Tuning a minibinder against bacterial large ribosomal subunit protein uL18

Target sequence: MREKSRKLRVRAKLPGGRPRLSVFVSNRHILAQVIDDEKGKTLVAASDKEAGGGKTIAVAKKVGEILGKKAVAKKVVKVVFDRGGRSYHGRVKALAEGARAQGLEF

Starting binder sequence: MEEIIEEIIRRIRSIFPNEEEYEFFKDMLEDMAEDPAFRSLRELRYFLEGLAELFGEEVRKKLQELIDEVFQ

This is the structural model for those sequences.
């Protein structure tokens, strides 16, 4: 029963839903996006390419900062954090902290 | 889904003016393909749009046209 519940996780959004901050982290790269699921479009994105490269916690924080700045410039402040099943620590946590430092609320 | 990713990787060879940008895009897609959270066509489309936003207007336009063709 618990195993089935975890496999059936739904990425539902509230009616009139907020954009979601989607985080991708691999051994080589980081991509963060703000996605409007209602319009089916990515609004802004940021990656390690823009943060000087690499896969460290410092790079992840800078990616979050860059994304947050871009989002606020497009008047997107309130988002839902979507960590894609990853634990909230390390690079994922650093990215979230960077985005919050630039004004994103989640 | 792997066949779509392989087609995209093949088609982007003509879009990028330098090898470094091509390799970055290709590596990102390969890494994304291994992540269960991103294994849907909807998430693939978002991922491609996110990558396209990282480039200049001319490259981004070509990437968006490819994305639109692949996903309708």
């Amino acid at each position: 029963m618990r195993e089935k519940s975890r496999k059936l996780r739904v990425r539902a959004k509230l009616p009139g839903g907020r954009p979601r901050l989607s985080v991708f982290v691999s051994n080589r790269h980081i991509l963060a996006q703000v996605i409007d699921d209602e319009k089916g479009k990515t609004l802004v994105a940021a990656s390690d390419k823009e943060a000087g490269g690499g896969k460290t916690i410092a790079v992840a924080k800078k990616v979050g900062e860059i994304l947050g700045k871009k989002a606020v410039a497009k008047k997107v402040v309130k988002v839902v954090f979507d960590r894609g099943g990853r634990s909230y620590h390390g690079r994922v946590k650093a990215l979230a902290e960077g985005a919050r430092a630039q004004g994103l609320e989640f | 889904m792997e066949e779509i990713i392989e087609e995209i990787i093949r088609r982007i060879r003509s879009i990028f003016p330098n090898e470094e940008e091509y390799e970055f895009f290709k590596d990102m897609l390969e890494d994304m393909a291994e992540d269960p959270a991103f294994r849907s066509l909807r998430e693939l489309r978002y991922f491609l749009e996110g990558l396209a936003e990282l480039f200049g207007e001319e490259v981004r336009k070509k990437l968006q046209e490819l994305i639109d063709e692949v996903f309708q």

The site is a stretch of uL18 strands with neighboring loops and helices. Its hydrophobic Phe24 and Leu31 are flanked by charged residues, including Arg20, Arg28 and Lys49. The binder meets it mainly with helices 2 and 3 and the loop between them.

Every structure here is a model, and every verdict on binding comes from computation rather than measurement. Each design is made from and compared with the baseline, the best design so far. Target residues are marked as such; all others are the binder's.

1. Problem: Is the Glu53Asp variant predicted to bind the target worse? Solution: No, about equally. In helix 3, glutamate only grazes target Ala45, while the shorter aspartate hydrogen-bonds to its backbone. The new bond brings no evident benefit, and the starting design remains the baseline.

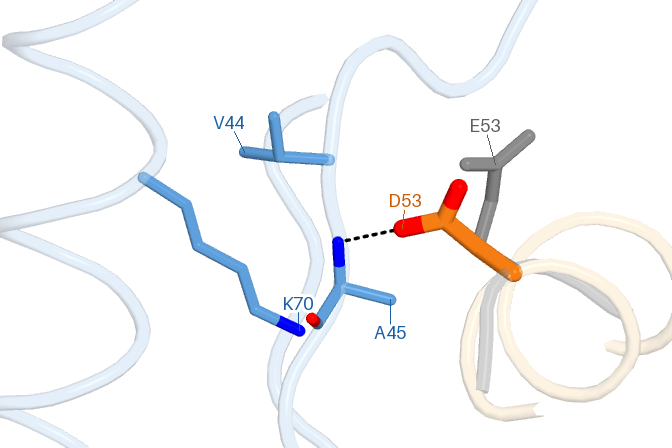
Glu53Asp near target Val44, Ala45 and Lys70, with the old side chain gray, the new one orange and target residues blue. The close-ups each come from a single predicted structure, whose polar contacts are dashed; the description keeps to bonds found in a majority of the models.

2. Problem: How would you describe the predicted impact of Asp31Tyr on binding? Solution: Negative, most likely. This helix 2 aspartate hydrogen-bonds to target Ser26 and forms a salt bridge with target Arg28. Tyrosine lies against both but makes neither bond, suggesting that bulk cannot replace a well-placed charge here.

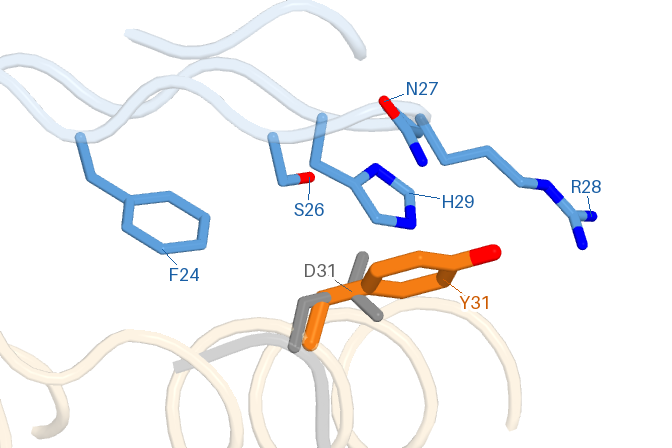
Asp31Tyr beside target Ser26, Arg28 and His29.

3. Problem: Is predicted binding gained or reduced with Phe47Trp? Solution: Greatly reduced. From helix 3, Phe47 rests on target Phe24 and Leu31. Tryptophan touches more of the strands, but Ala37, Glu49 and Phe55 lose contacts elsewhere. The larger ring may disturb how the binder sits.

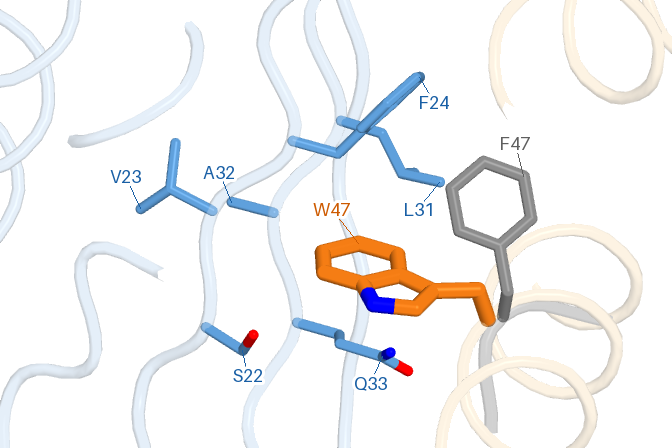
Phe47Trp among target Ser22, Phe24, Leu31 and Gln33.

4. Problem: Indicate whether Phe24Ile/Asp27Leu/Glu53Asp raises, lowers or preserves predicted binding. Solution: Lowers it sharply. The complex cannot be placed reliably, so the new contacts are unknown. The mutations remove a ring lying against target His29 and Lys49 and an acid paired with target Arg28. Glu53Asp was neutral alone, so suspicion falls on these two helix 2 changes.

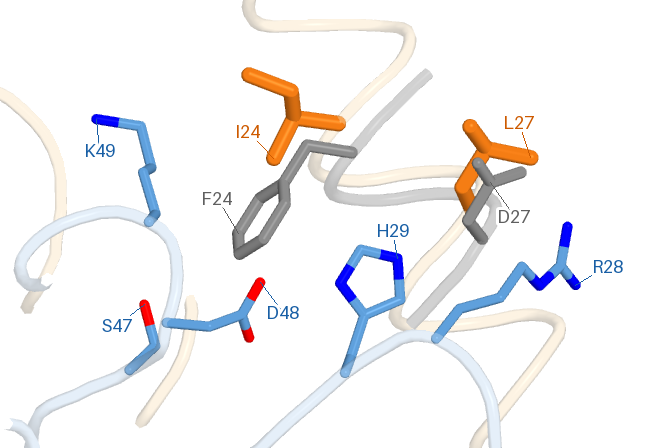
Phe24Ile and Asp27Leu near target Arg28, His29 and Lys49.

5. Problem: Is the Phe24Leu variant expected to bind worse? Solution: Yes, much worse. Leucine keeps the contact with target Lys49 but loses target His29, and nearby Met28 comes away from target Phe24 and Leu31. A broad aromatic face seems necessary to span this spot.

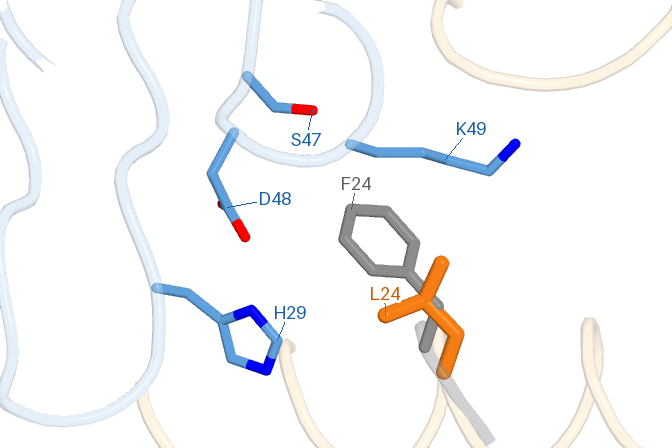
Phe24Leu near target His29 and Lys49.

6. Problem: What impact is Glu49Pro expected to have on binding? Solution: Strongly negative, most likely. Glutamate hydrogen-bonds to the backbone of target Thr42, which proline merely brushes, and Glu43 loses its salt bridge to target Arg20. Lacking a backbone NH, proline probably also distorts helix 3.

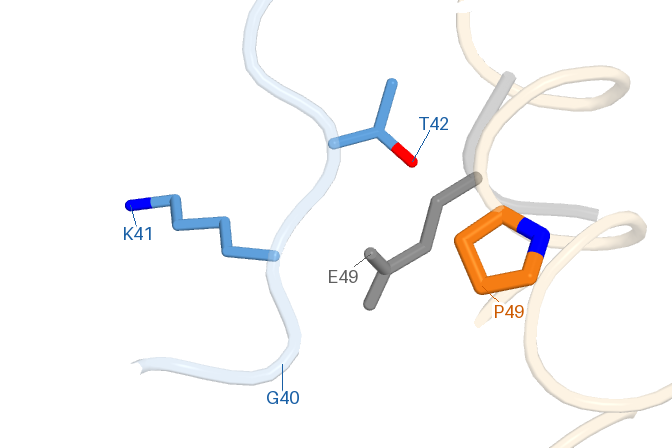
Glu49Pro beside target Gly40, Lys41 and Thr42.

7. Problem: Is modelled binding gained or reduced with Asp31Thr/Phe38Asp/Glu49Arg? Solution: Reduced. Thr31 hydrogen-bonds to target Arg28 but cannot form a salt bridge. In the loop, Asp38 gives up phenylalanine's contact with target Phe24, and Arg49 loses the bond to target Thr42. Any of these could contribute.

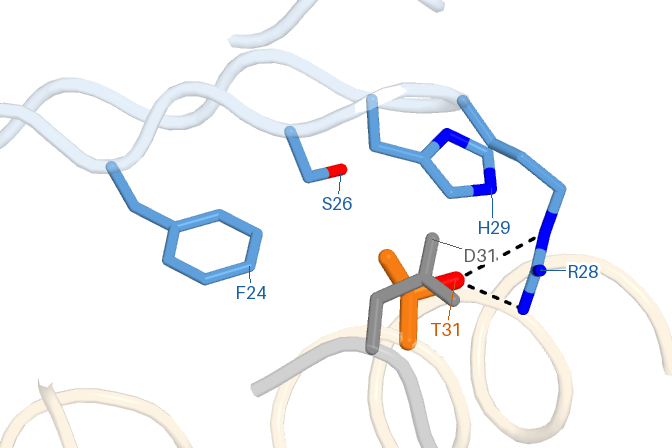
Asp31Thr near target Phe24, Ser26, Arg28 and His29.

8. Problem: Does Glu21Asp/Phe47Arg/Gly50Ala raise, lower or preserve predicted binding? Solution: Lowers it. Asp21 in helix 2 gains a salt bridge to target Lys49, and Ala50 in helix 3 fits against target Leu31 and Gln33. Arg47 still touches target Phe24 and Leu31, but a charge on that hydrophobic patch plausibly outweighs those gains.

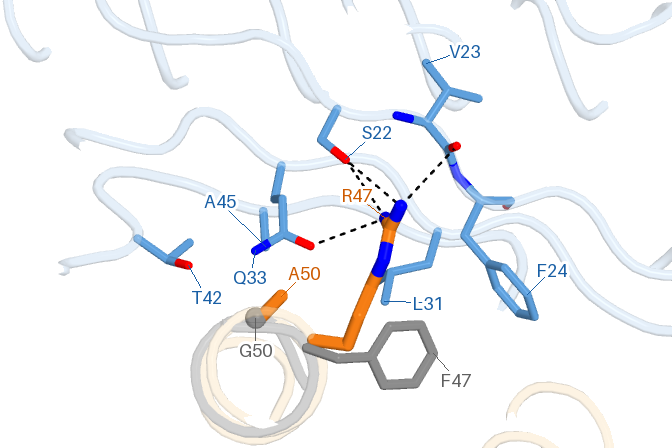
Phe47Arg and Gly50Ala near target Phe24, Leu31 and Gln33.

9. Problem: Is the Leu51Phe variant predicted to bind worse? Solution: Yes, worse. Either side chain reaches target Leu31 from helix 3, so the ring finds no new partner, while Tyr46 trades its backbone bond to target Thr42 for one to target Gln33. The extra bulk may shift the helix.

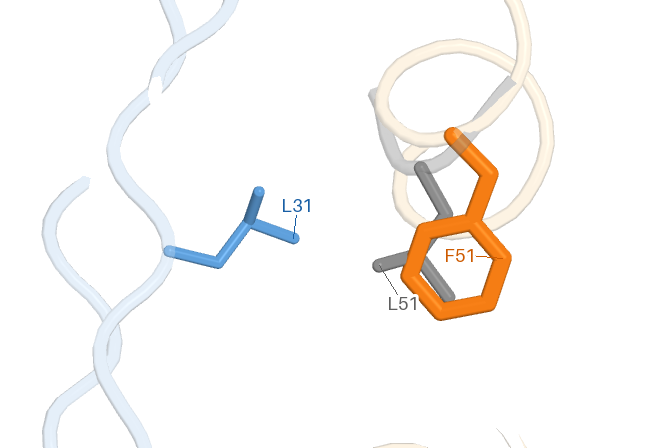
Leu51Phe against target Leu31.

10. Problem: How would you describe the computed impact of Phe47His on binding? Solution: Strongly negative, most likely. Histidine still meets target Phe24 and Leu31, but Met28, Ala37 and Tyr46 each lose a contact. A smaller, polar ring is presumably a poor cover for this greasy surface.

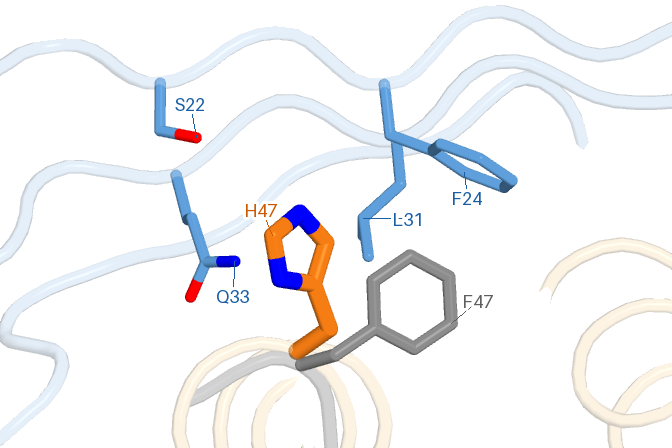
Phe47His near target Phe24 and Leu31.

11. Problem: Is predicted binding gained or reduced with Glu49Gln? Solution: Gained. Glutamine loses glutamate's bond to the target Thr42 backbone and only skims target Gly40, Lys41 and Thr42, while Tyr46 gains a backbone bond to target Gln33. These contacts do not clearly explain the gain, though a neutral amide may sit more easily than an acid beside backbone carbonyls. This design becomes the baseline.

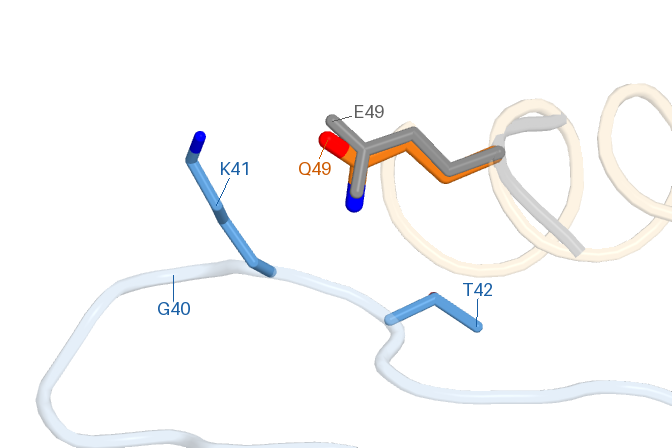
Glu49Gln beside target Gly40, Lys41 and Thr42.

12. Problem: Indicate whether Phe24Trp raises, lowers or preserves modelled binding. Solution: Preserves it. Tryptophan keeps target His29 and Lys49, reaches target Ser47 and hydrogen-bonds to target Asp48. However, Met28 loses target Phe24, and Glu30 loses its salt bridge to target Arg28. Gains and losses appear to cancel, and the baseline keeps Phe24.

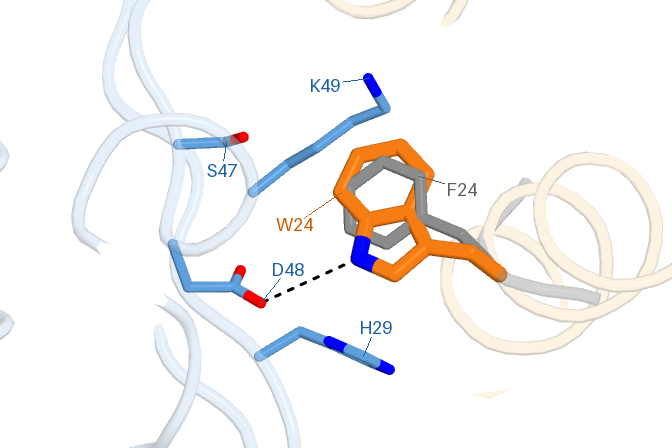
Phe24Trp near target His29, Ser47, Asp48 and Lys49.

13. Problem: Is the Phe24Trp/Asp27Ser/Glu53Met variant expected to bind worse? Solution: No, better. Trp24 again bonds to target Asp48. Ser27 gives up the salt bridge to target Arg28 but keeps the backbone bond and adds a hydrogen bond to target His29. Met53 lays its flexible, nonpolar chain along target Thr42, Leu43 and Val44, where glutamate made no steady contact. Since Phe24Trp alone was neutral, the gain probably needs one or both of the others. All three join Gln49 in the baseline.

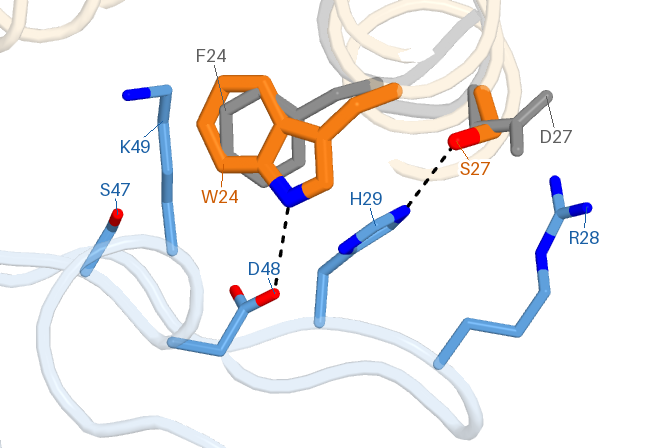
Phe24Trp and Asp27Ser near target Arg28, His29, Asp48 and Lys49.

14. Problem: What is the predicted impact of Asp31Leu/Tyr46Ser/Gln49Asn on binding? Solution: Strongly negative, most likely. Leu31 cannot bond to target Ser26 or Arg28. In helix 3, Ser46 abandons tyrosine's broad contact with target Ile35, Gly40 and Lys41 and its hydrogen bond to target Asp37. The shorter Asn49 misses the bonds that Gln49 makes to target Gly40 and Thr42 in this baseline. The blame cannot be divided among them.

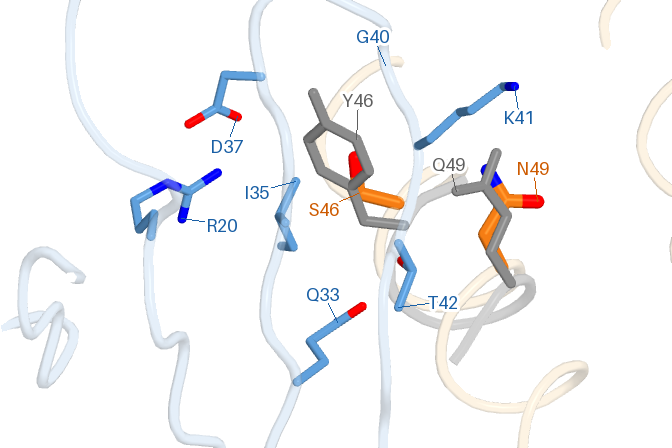
Tyr46Ser and Gln49Asn near target Ile35, Asp37, Gly40 and Thr42.

15. Problem: Is computed binding gained or reduced with Phe25Leu? Solution: Reduced. Neither residue at this helix 2 position steadily touches the target, yet Met28 loses target Leu31. The effect looks indirect: Phe25 may support the binder's own fold and hold its neighbors in place.

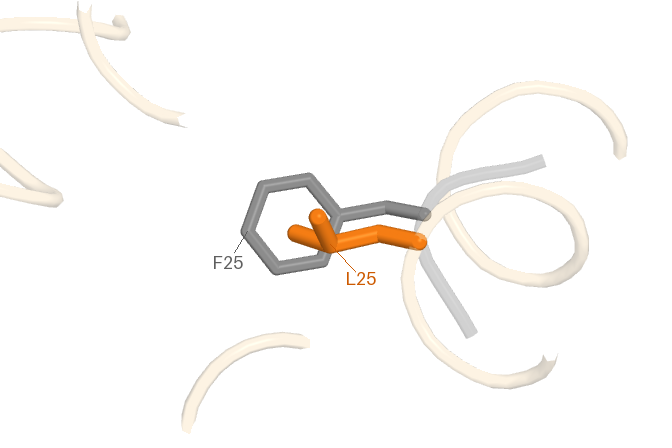
Phe25Leu, with no target residue close enough to be drawn.

16. Problem: Does Arg42His/Glu43Asn/Met53Ala raise, lower or preserve predicted binding? Solution: Lowers it. Helix 3 loses two salt bridges, from Arg42 to target Asp37 and from Glu43 to target Arg20. Ala53 also gives up methionine's contacts with target Thr42, Leu43 and Val44. Lost charge pairing, lost packing or both could be responsible.

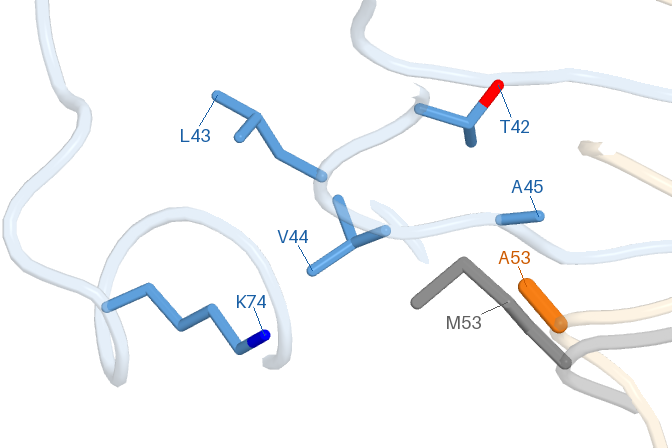
Met53Ala near target Thr42, Leu43, Val44 and Ala45.

17. Problem: Is the Phe47Tyr variant predicted to bind worse? Solution: Yes, worse. The ring still sits on target Phe24 and Leu31, but its added hydroxyl makes no hydrogen bond to the target, and Met28 and Ala37 lose contacts. As with the earlier replacements, extra polarity or altered size seems to suit this patch poorly.

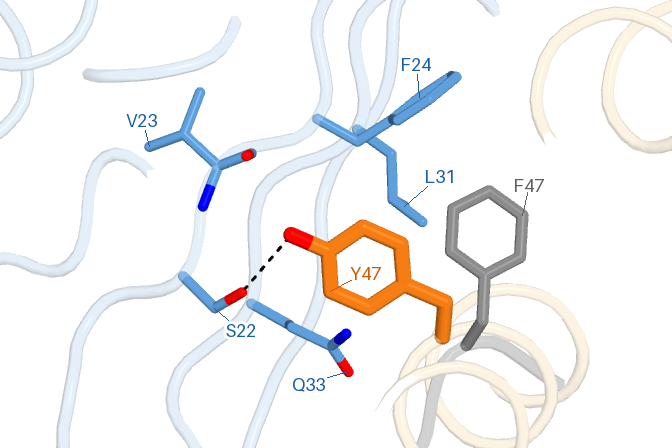
Phe47Tyr near target Ser22, Phe24 and Leu31.

18. Problem: How would you describe the expected impact of Asp35Glu/Tyr46Leu/Phe47Tyr on binding? Solution: Negative, most likely. Glu35 in the loop gains a salt bridge to target Arg86, and Tyr47 now hydrogen-bonds to target Ser22 and the Val23 backbone. However, Leu46 loses tyrosine's bond to target Asp37, and Gln49 loses its bonds to target Thr42. The new interactions do not rescue a design carrying Phe47Tyr, already unfavorable alone.

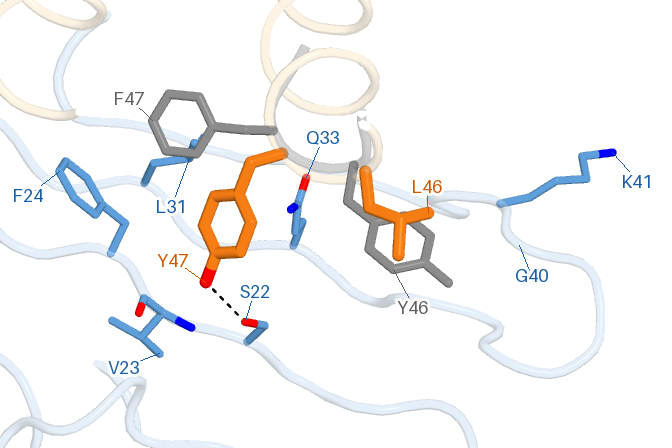
Tyr46Leu and Phe47Tyr near target Ser22, Val23, Phe24, Gly40 and Lys41.

19. Problem: Is predicted binding gained or reduced with Ser27Ala/Glu30Lys/Arg42Ile? Solution: Reduced. Ala27 loses serine's bonds to target Arg28 and His29. Lys30 reverses a helix 2 charge that paired with target Arg28, and Ile42 drops the salt bridge to target Asp37. Each removes a polar link, so none can be singled out.

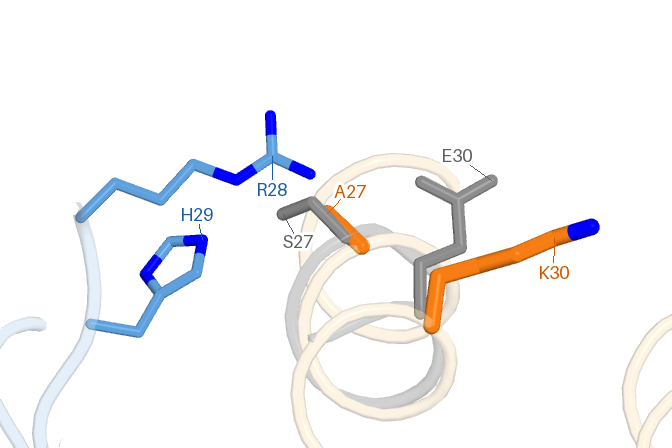
Ser27Ala and Glu30Lys near target Arg28 and His29.

The best design overall is design 13, which carries Phe24Trp/Asp27Ser/Glu49Gln/Glu53Met. It is predicted to bind better than the starting design, with a confidently modelled interface.

Final binder sequence: MEEIIEEIIRRIRSIFPNEEEYEWFKSMLEDMAEDPAFRSLRELRYFLQGLAMLFGEEVRKKLQELIDEVFQ

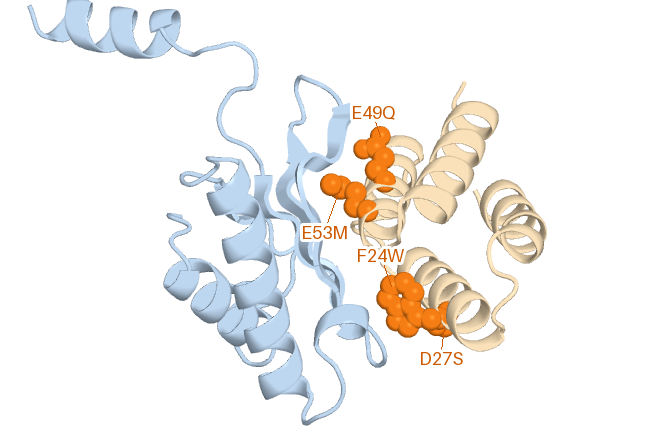
The whole final complex, with the target pale blue, the binder pale orange and the side chains that differ from the start as orange spheres.

The predictions favor a hydrophobic center over target Phe24 and Leu31, supplied by Met28, Met32, Phe38, Phe47 and Leu51. Phenylalanine beats every alternative tried at 47, and leucine beats phenylalanine at 51. Position 24 favors an aromatic ring, phenylalanine or tryptophan, against target His29 and Lys49, with Phe25 kept beside it.

Around that center, the predictions favor Asp31 facing target Ser26 and Arg28, and neutral Gln49 beside target Gly40 and Thr42. Other preferences rest only on combined mutations: Ser27 by target His29, Met53 along target Thr42 to Val44, Tyr46 reaching target Asp37, and the charges of Glu30, Arg42 and Glu43 paired with target Arg28, Asp37 and Arg20, respectively.

The changes to avoid, by these predictions, are polar or oversized side chains in the center, an aliphatic residue at 24, proline at 49 in helix 3, and added contacts that come at the cost of the existing fit.